# A nanobody against the Rho-binding antiterminator

The target is the Rho-binding antiterminator from Bacteroidota.

Target sequence: MDKPYVPISCSFYDYLEQAATLGTEAEVEFKEGDNAAKVVSRIKTLTIKDKVEYMVLENGQHIRLDFLISFDGKPLPKAC

Starting nanobody, numbered sequentially like the target: EVQLVESGGGLVQAGGSLRLSCVASGISISNDIMAWYRQPPGNERDWVATIDDGTPYYADSVKGRFTVSRDNAKNTLYLQMNSLEPEDTATYYCWDLDNDIWGQGTLVTVSS

Folding the sequences together gives this model.
Amino acid sequence: MDKPYVPISCSFYDYLEQAATLGTEAEVEFKEGDNAAKVVSRIKTLTIKDKVEYMVLENGQHIRLDFLISFDGKPLPKAC
Amino acid sequence: EVQLVESGGGLVQAGGSLRLSCVASGISISNDIMAWYRQPPGNERDWVATIDDGTPYYADSVKGRFTVSRDNAKNTLYLQMNSLEPEDTATYYCWDLDNDIWGQGTLVTVSS
């Protein structure tokens, strides 16, 4: 295993893709080191780099999908 | 063994410039998504800049004033900070998102 990454559930990934396509502006809660952070943004795109999945926000901020705590008030389910 | 070490912080007058360095050891950062974050005194950590495969991204508050770059030969991430303002006062951290490693931080104080 190259990097410490656990993919999120397939259905939640599809949900995020839908939100990106629809331009949904939502509160994104995610881990930042030992703390949680929240931002309100639309998703610019989802990308994969070296098997790690990222959300890119409209301003260019990158968030690893396995660091997500919730999106649009919906907590992340367990992986598929 | 694996660590990121920031340096270059200090006291500077408003309008001044500083260059921060983040030297990696035990890993190569040449292909990683790297970011700078900052934590102002008594506040939460805020995103400053990200470099993804040579493409930089910046928070609106620093756009046009800060430049993120990477020197792969030195395994070092840089943040050039120009036109500094008192609200830029914070501890600055580098983060290797691919490996999920943070540095210990370097303090930047901007006086008016």

All structures and binding effects described here were predicted by computation, not measured.

## CDR3 and the target's Tyr54

Round 1 changed the binder's asparagine 31 to glutamate (CDR1), and tryptophan 95 to aspartate and aspartate 98 to leucine (CDR3). The variant was predicted to perform on a par with the reference, the best design so far, which remained the starting sequence. Asp95 lost the tryptophan's packing on target Glu32 and Phe67. Leu98 gave up a salt bridge to target Lys3 and a hydrogen bond to Tyr54, but reached Val52 and no longer set a negative charge beside Asp50. These effects may have cancelled.

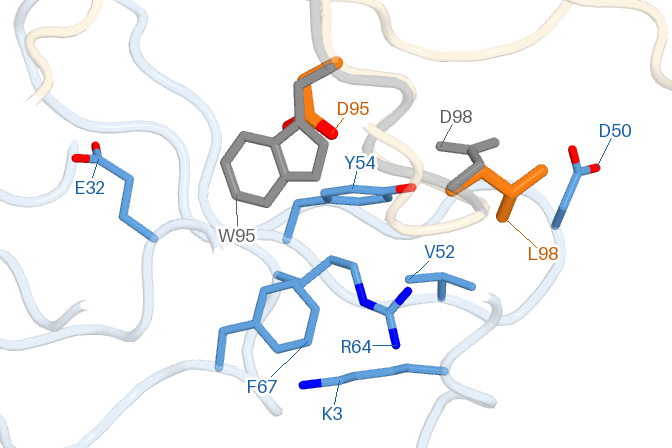
Aspartate 98 to leucine and tryptophan 95 to aspartate near target Lys3, Glu32, Val52 and Phe67, with old side chains gray, new ones orange and target residues blue. Here and below, any dashes link polar atoms that lie close in one sampled model; only those that persist from model to model count as bonds in the text.

Round 2 swapped asparagine 31 to threonine, aspartate 52 to leucine (CDR2) and aspartate 98 to alanine. In the model, this sequence bound about as tightly as the reference. Ala98 kept only its backbone hydrogen bond to target Arg64. Leu52 could not form a salt bridge with target Lys49, but the binder's Asp53 took over, perhaps compensating.

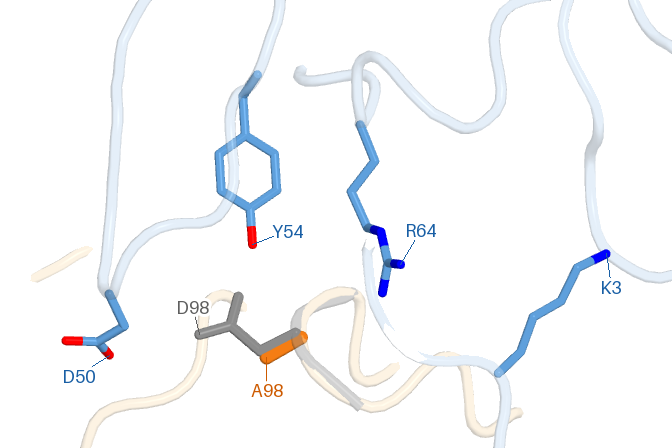
Aspartate 98 to alanine near target Lys3, Asp50, Tyr54 and Arg64.

Round 3 changed tyrosine 57 to leucine (CDR2), leucine 97 to proline (CDR3) and aspartate 98 to serine. The predicted outcome was a loss. Binder positions 52, 57 and 97 all stopped packing on target His62, and Ser98 lacked the backbone bond to Arg64. Uncovering the histidine ring was a plausible cost.

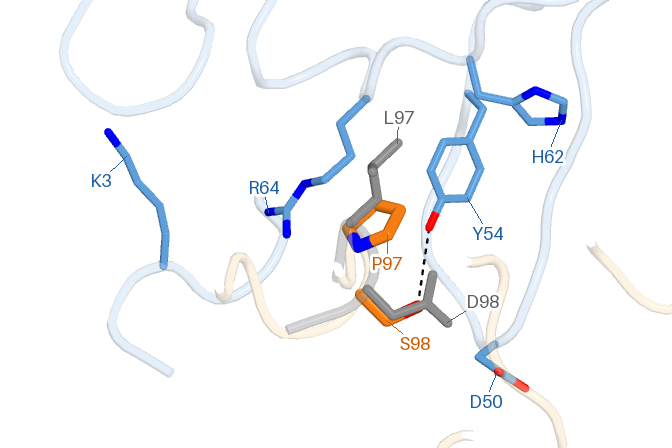
Aspartate 98 to serine and leucine 97 to proline near target Tyr54, His62 and Arg64.

Round 4 combined aspartate 53 to alanine, tyrosine 57 to glutamine and aspartate 98 to asparagine. The computed verdict was a severely impaired binder. No reliable pose emerged, so the cause was uncertain, although glutamine lacks the flat ring that Tyr57 had laid on target Gly60 and His62.

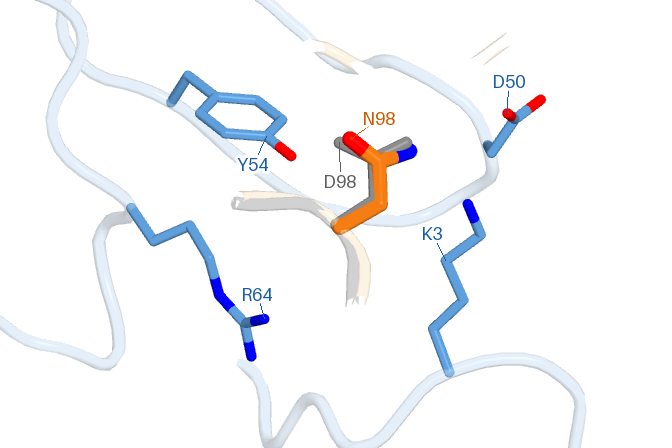
Aspartate 98 to asparagine, overlaid on the reference pose near target Lys3, Asp50, Tyr54 and Arg64.

Round 5 swapped tyrosine 58 to glycine (CDR2), leucine 97 to proline and aspartate 100 to asparagine (CDR3). The binder was expected to grip far more loosely, and could not be placed with confidence. Leu97 had rested on target Tyr54 and His62. Proline restricts a backbone and glycine loosens it, so either might have reshaped a binding loop.

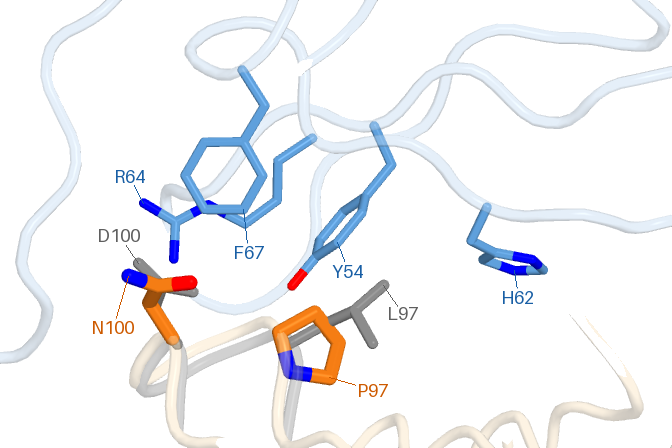
Leucine 97 to proline and aspartate 100 to asparagine, overlaid on the reference pose near target Tyr54, His62 and Phe67.

## CDR2 and the target's His62

Round 6 changed threonine 50 to valine and aspartate 52 to proline in CDR2, with aspartate 98 to glutamate. This form was predicted to perform far worse, and its pose was unresolved. Both original CDR2 residues had touched target His62, and proline could not reproduce the hydrogen bond from Asp52.

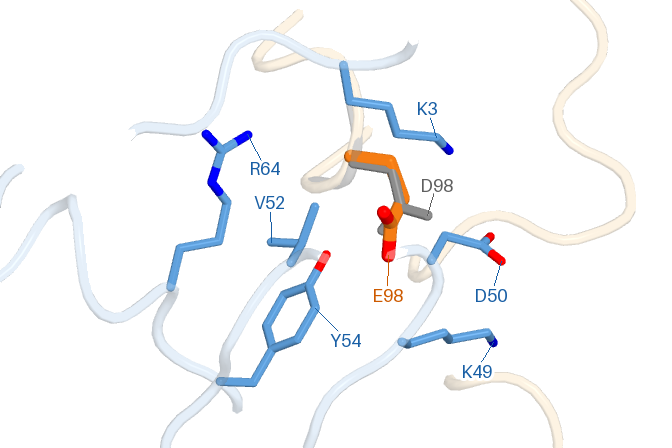
Aspartate 98 to glutamate, overlaid on the reference pose near target Lys3, Lys49, Asp50 and Tyr54.

Round 7 swapped glycine 54 to threonine (CDR2), aspartate 98 to threonine and asparagine 99 to glutamine (CDR3). The sequence bound more tightly in the prediction and became the reference. Thr98 gave up the salt bridge to target Lys3 but kept the hydrogen bonds to Tyr54 and Arg64, without a like charge beside Asp50. That was a plausible benefit, though not an isolated one. The other new residues made little or no contact, and the binder's Asp52 left target His62.

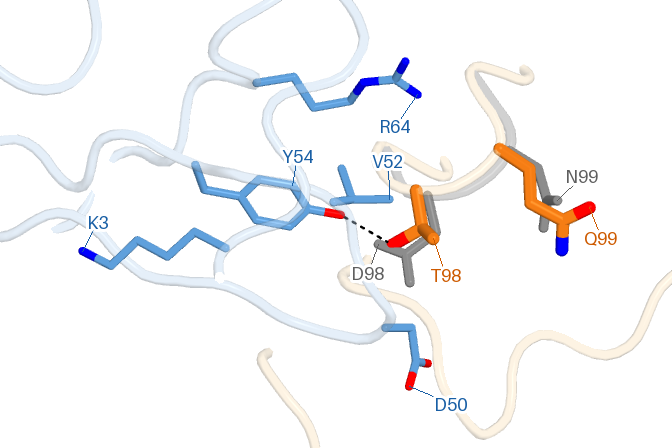
Aspartate 98 to threonine and asparagine 99 to glutamine near target Asp50, Tyr54 and Arg64.

Round 8 changed threonine 50 to serine, aspartate 52 to proline and threonine 98 to serine. The computed outcome was a large loss, with no dependable pose. Proline removed the charge that paired with target Lys49. Because leucine had been tolerated at binder position 52, backbone strain seemed a likelier explanation than lost charge, though the serines might also have contributed.

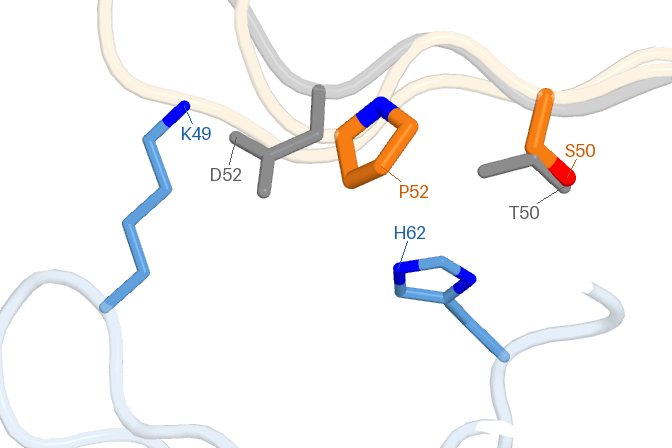
Threonine 50 to serine and aspartate 52 to proline, overlaid on the reference pose near target Lys49 and His62.

## CDR3 and the target's Gly33 and Phe67

Round 9 combined asparagine 31 to tyrosine, aspartate 53 to glutamate and aspartate 100 to tyrosine. The predicted verdict was an impaired binder. Glu53 formed a salt bridge with target Lys49, while Tyr100 stayed on target Phe67 and added a hydrogen bond to the Gly33 backbone. However, the binder's Leu97 lost target His62 and Arg64, which may have outweighed those additions.

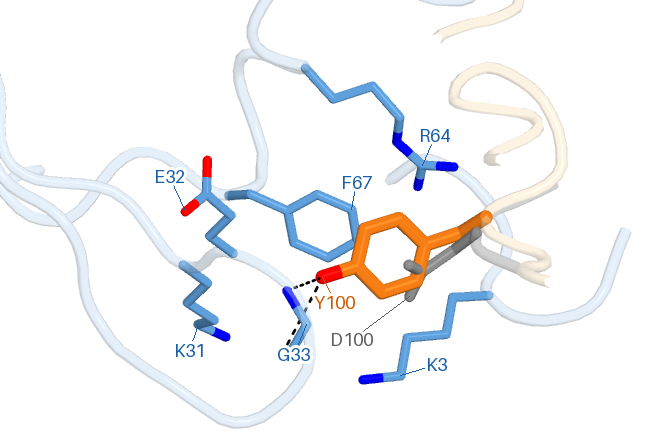
Aspartate 100 to tyrosine near target Glu32, Gly33 and Phe67.

Round 10 swapped isoleucine 33 to tyrosine (CDR1), leucine 97 to threonine and aspartate 100 to histidine. The binder was expected to grip more tightly and became the reference. Tyr33 preserved packing on target Lys49, Tyr54 and His62, and Thr97 on the latter two. Whereas Asp100 had touched only target Phe67, His100 also lay against Lys3, Lys31, Glu32 and Gly33, and hydrogen-bonded to Lys3 and Gly33. A compact, polar ring seemed to suit this partly charged patch, although the swaps were not tested separately.

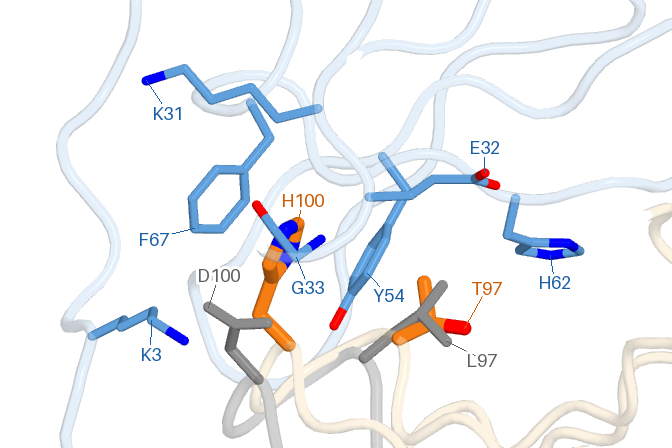
Aspartate 100 to histidine and leucine 97 to threonine near target Lys3, Gly33, Tyr54, His62 and Phe67.

Round 11 changed aspartate 32 to leucine (CDR1), tyrosine 57 to serine and tryptophan 95 to valine. The variant was predicted to perform far worse and had no trustworthy pose. It lacked the rings that had covered target Gly60 and His62, and Glu32 and Gly33. Since round 1 had tolerated losing Trp95, suspicion fell more on the other swaps.

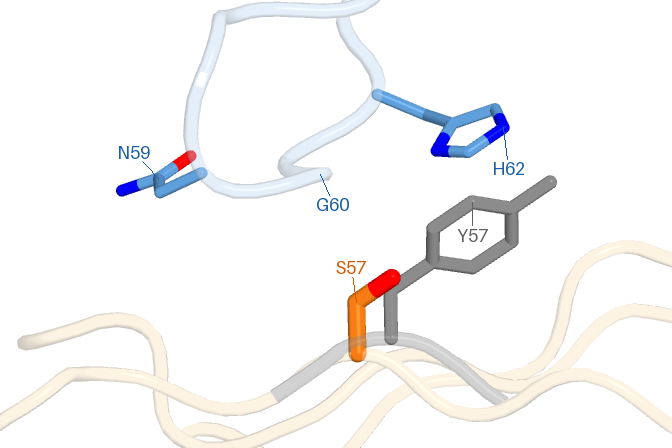
Tyrosine 57 to serine near target Asn59, Gly60 and His62.

## The loops around the target's Lys49, Tyr54 and His62

Round 12 swapped asparagine 31 to glycine, aspartate 32 to leucine and threonine 98 to aspartate. In the model, this sequence bound far more loosely. The CDR1 positions only grazed the target before and after, and Asp98 retained the threonine's hydrogen bonds. The binder's Thr50 and Thr97 both lost target His62, however, suggesting a less snug fit.

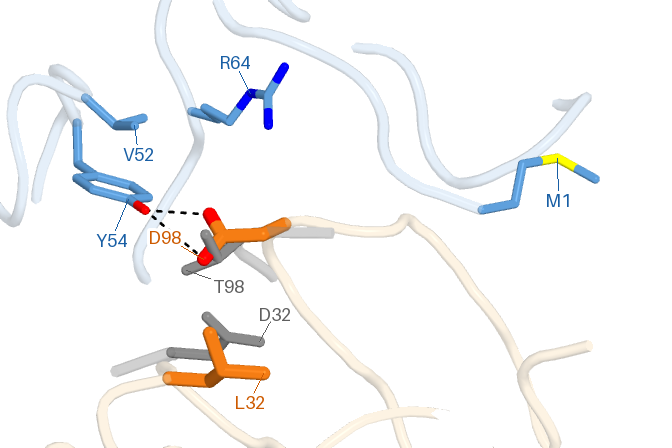
Threonine 98 to aspartate and aspartate 32 to leucine near target Val52, Tyr54 and Arg64.

Round 13 changed threonine 50 to serine, aspartate 53 to valine and threonine 98 to aspartate. The predicted outcome was a large loss. Ser50, a methyl group smaller, no longer packed on target His62, and neither did Thr97. Val53 lost the salt bridge that Asp53 made with target Lys49 in the reference. Asp98 formed one instead, evidently without rescuing the design.

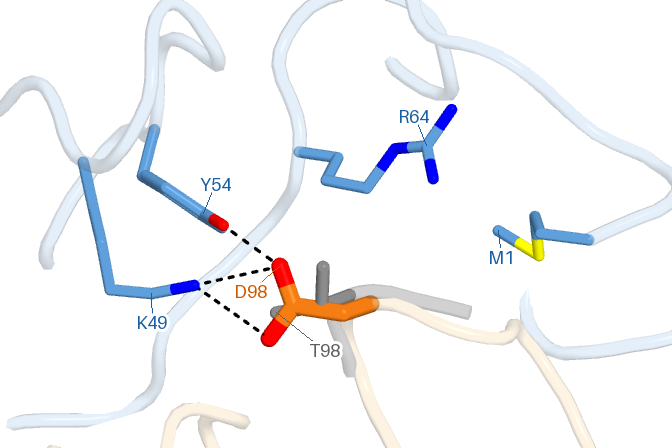
Threonine 98 to aspartate near target Lys49, Tyr54 and Arg64.

Round 14 combined aspartate 32 to glutamate, tyrosine 33 to aspartate and threonine 98 to serine. The computed verdict was a much weaker binder. The short, charged Asp33 still touched target His62 but not Lys49 or Tyr54, and Ser98 lost its hydrogen bond to Tyr54. Thinner coverage of that target ring probably contributed.

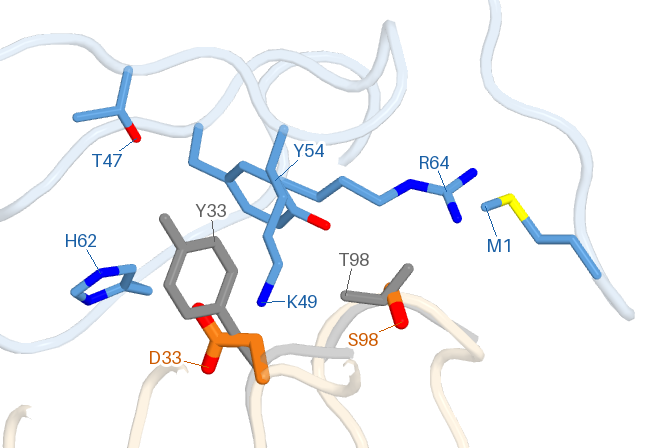
Tyrosine 33 to aspartate and threonine 98 to serine near target Lys49, Tyr54 and His62.

Round 15 swapped asparagine 31 to tyrosine, threonine 50 to isoleucine and tyrosine 57 to asparagine. The binder was expected to grip far more loosely, and its placement was uncertain. Isoleucine may have crowded target His62, while asparagine offered less surface than tyrosine to cover it.

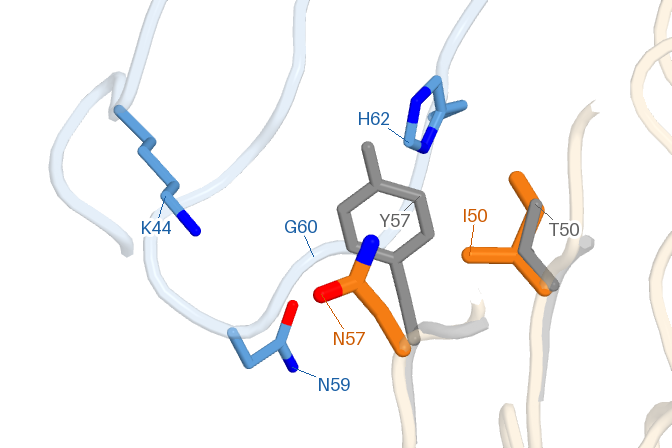
Tyrosine 57 to asparagine and threonine 50 to isoleucine, overlaid on the reference pose near target Gly60 and His62.

Round 16 changed tyrosine 57 to valine, tyrosine 58 to glutamate and threonine 98 to aspartate. This form was predicted to perform far worse. Val57 only brushed target Asn59 and Gly60 and missed His62, as did Thr97, while Glu58 made no lasting contact. Asp98 kept its hydrogen bonds, so the exposed histidine was the more visible defect.

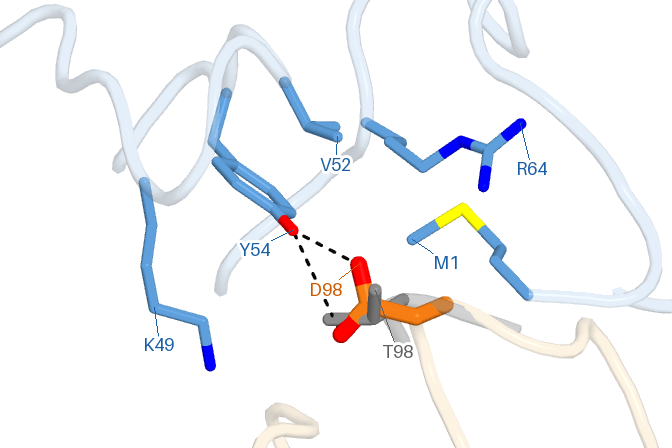
Threonine 98 to aspartate near target Lys49, Tyr54 and Arg64.

## The rim and center of the interface

Round 17 swapped serine 28 to threonine (CDR1), threonine 55 to glycine (CDR2) and isoleucine 101 to threonine (CDR3). The sequence was predicted to bind more tightly and became the reference. Direct contacts did not explain this, since only Thr101 even grazed the target, at Lys3. Elsewhere, the binder's Tyr33 reached target Thr47, and Asp52 regained its packing and hydrogen bond with target His62, suggesting that the loops had settled differently.

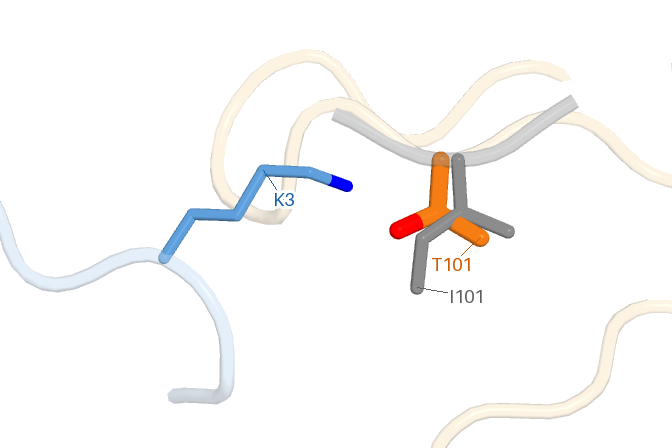
Isoleucine 101 to threonine near target Lys3.

Round 18 changed tyrosine 33 to leucine, threonine 97 to histidine and threonine 98 to leucine. The computed outcome was a large loss, without a credible pose. All the replaced residues had contacted target Tyr54. Leu98 had been tolerated earlier and isoleucine had served at position 33, so crowding by His97 was one possible cause.

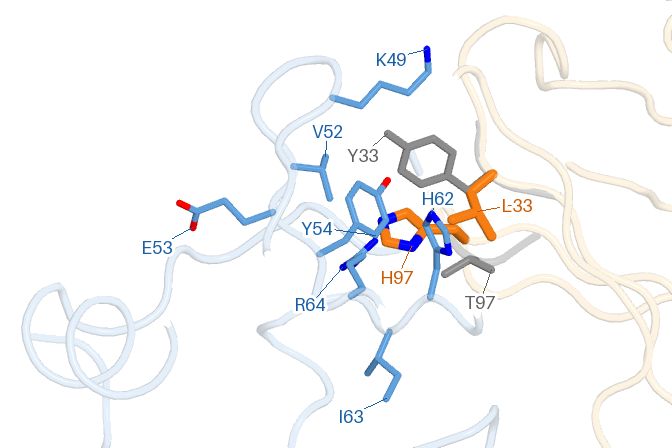
Threonine 97 to histidine and tyrosine 33 to leucine, overlaid on the reference pose near target Tyr54, His62 and Arg64.

Round 19 combined tyrosine 33 to tryptophan, aspartate 52 to serine and tyrosine 57 to lysine. The predicted verdict was a severely impaired binder, again with no settled pose. Each swap altered a neighbor of target His62: tryptophan added bulk, serine shortened a hydrogen-bonding side chain, and lysine replaced a ring with a flexible, charged chain.

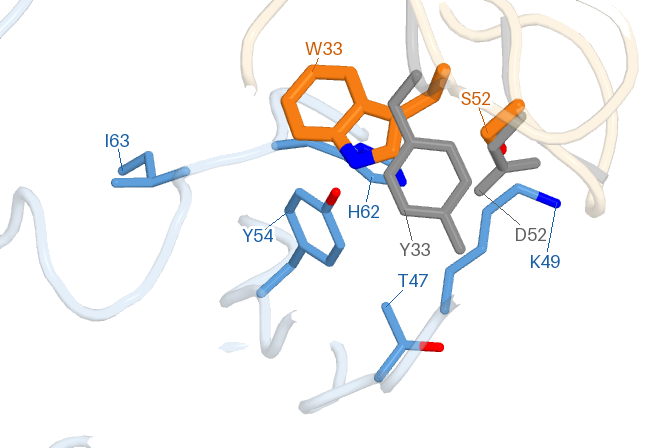
Tyrosine 33 to tryptophan and aspartate 52 to serine, overlaid on the reference pose near target Lys49, Tyr54 and His62.

## What the target favors

The best design came from round 17 and carried the swaps of rounds 7, 10 and 17. It was predicted to bind far better than the start, with a confidently modelled interface.

Final sequence: EVQLVESGGGLVQAGGSLRLSCVASGITISNDYMAWYRQPPGNERDWVATIDDTGPYYADSVKGRFTVSRDNAKNTLYLQMNSLEPEDTATYYCWDTTQHTWGQGTLVTVSS

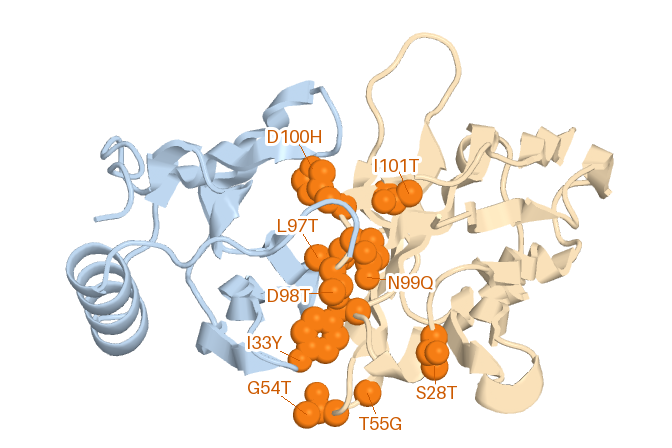
The final complex, with the target pale blue, the binder pale orange and side chains that differ from the start as orange spheres.

The predictions favored close coverage of target His62 and Tyr54 by the binder's Tyr33, Thr50, Asp52, Tyr57 and Thr97. They favored a small, neutral hydrogen-bonding residue at binder position 98, a compact polar ring at 100 beside target Gly33 and Phe67, and an acid at 53 facing target Lys49. The framework residues Tyr37, Trp47 and Trp102, never varied, supported the interface at target Glu32 and Asn59 to Gln61.

Every variant that replaced the binder's Tyr57, Thr50 or Tyr33 fared worse in the predictions, as did those placing proline at 52 or 97 or restoring aspartate at 98. Because swaps always came in groups, these were patterns rather than isolated effects. Overall, the predictions favored preserving the packing around the target's two central rings over adding salt bridges at its expense.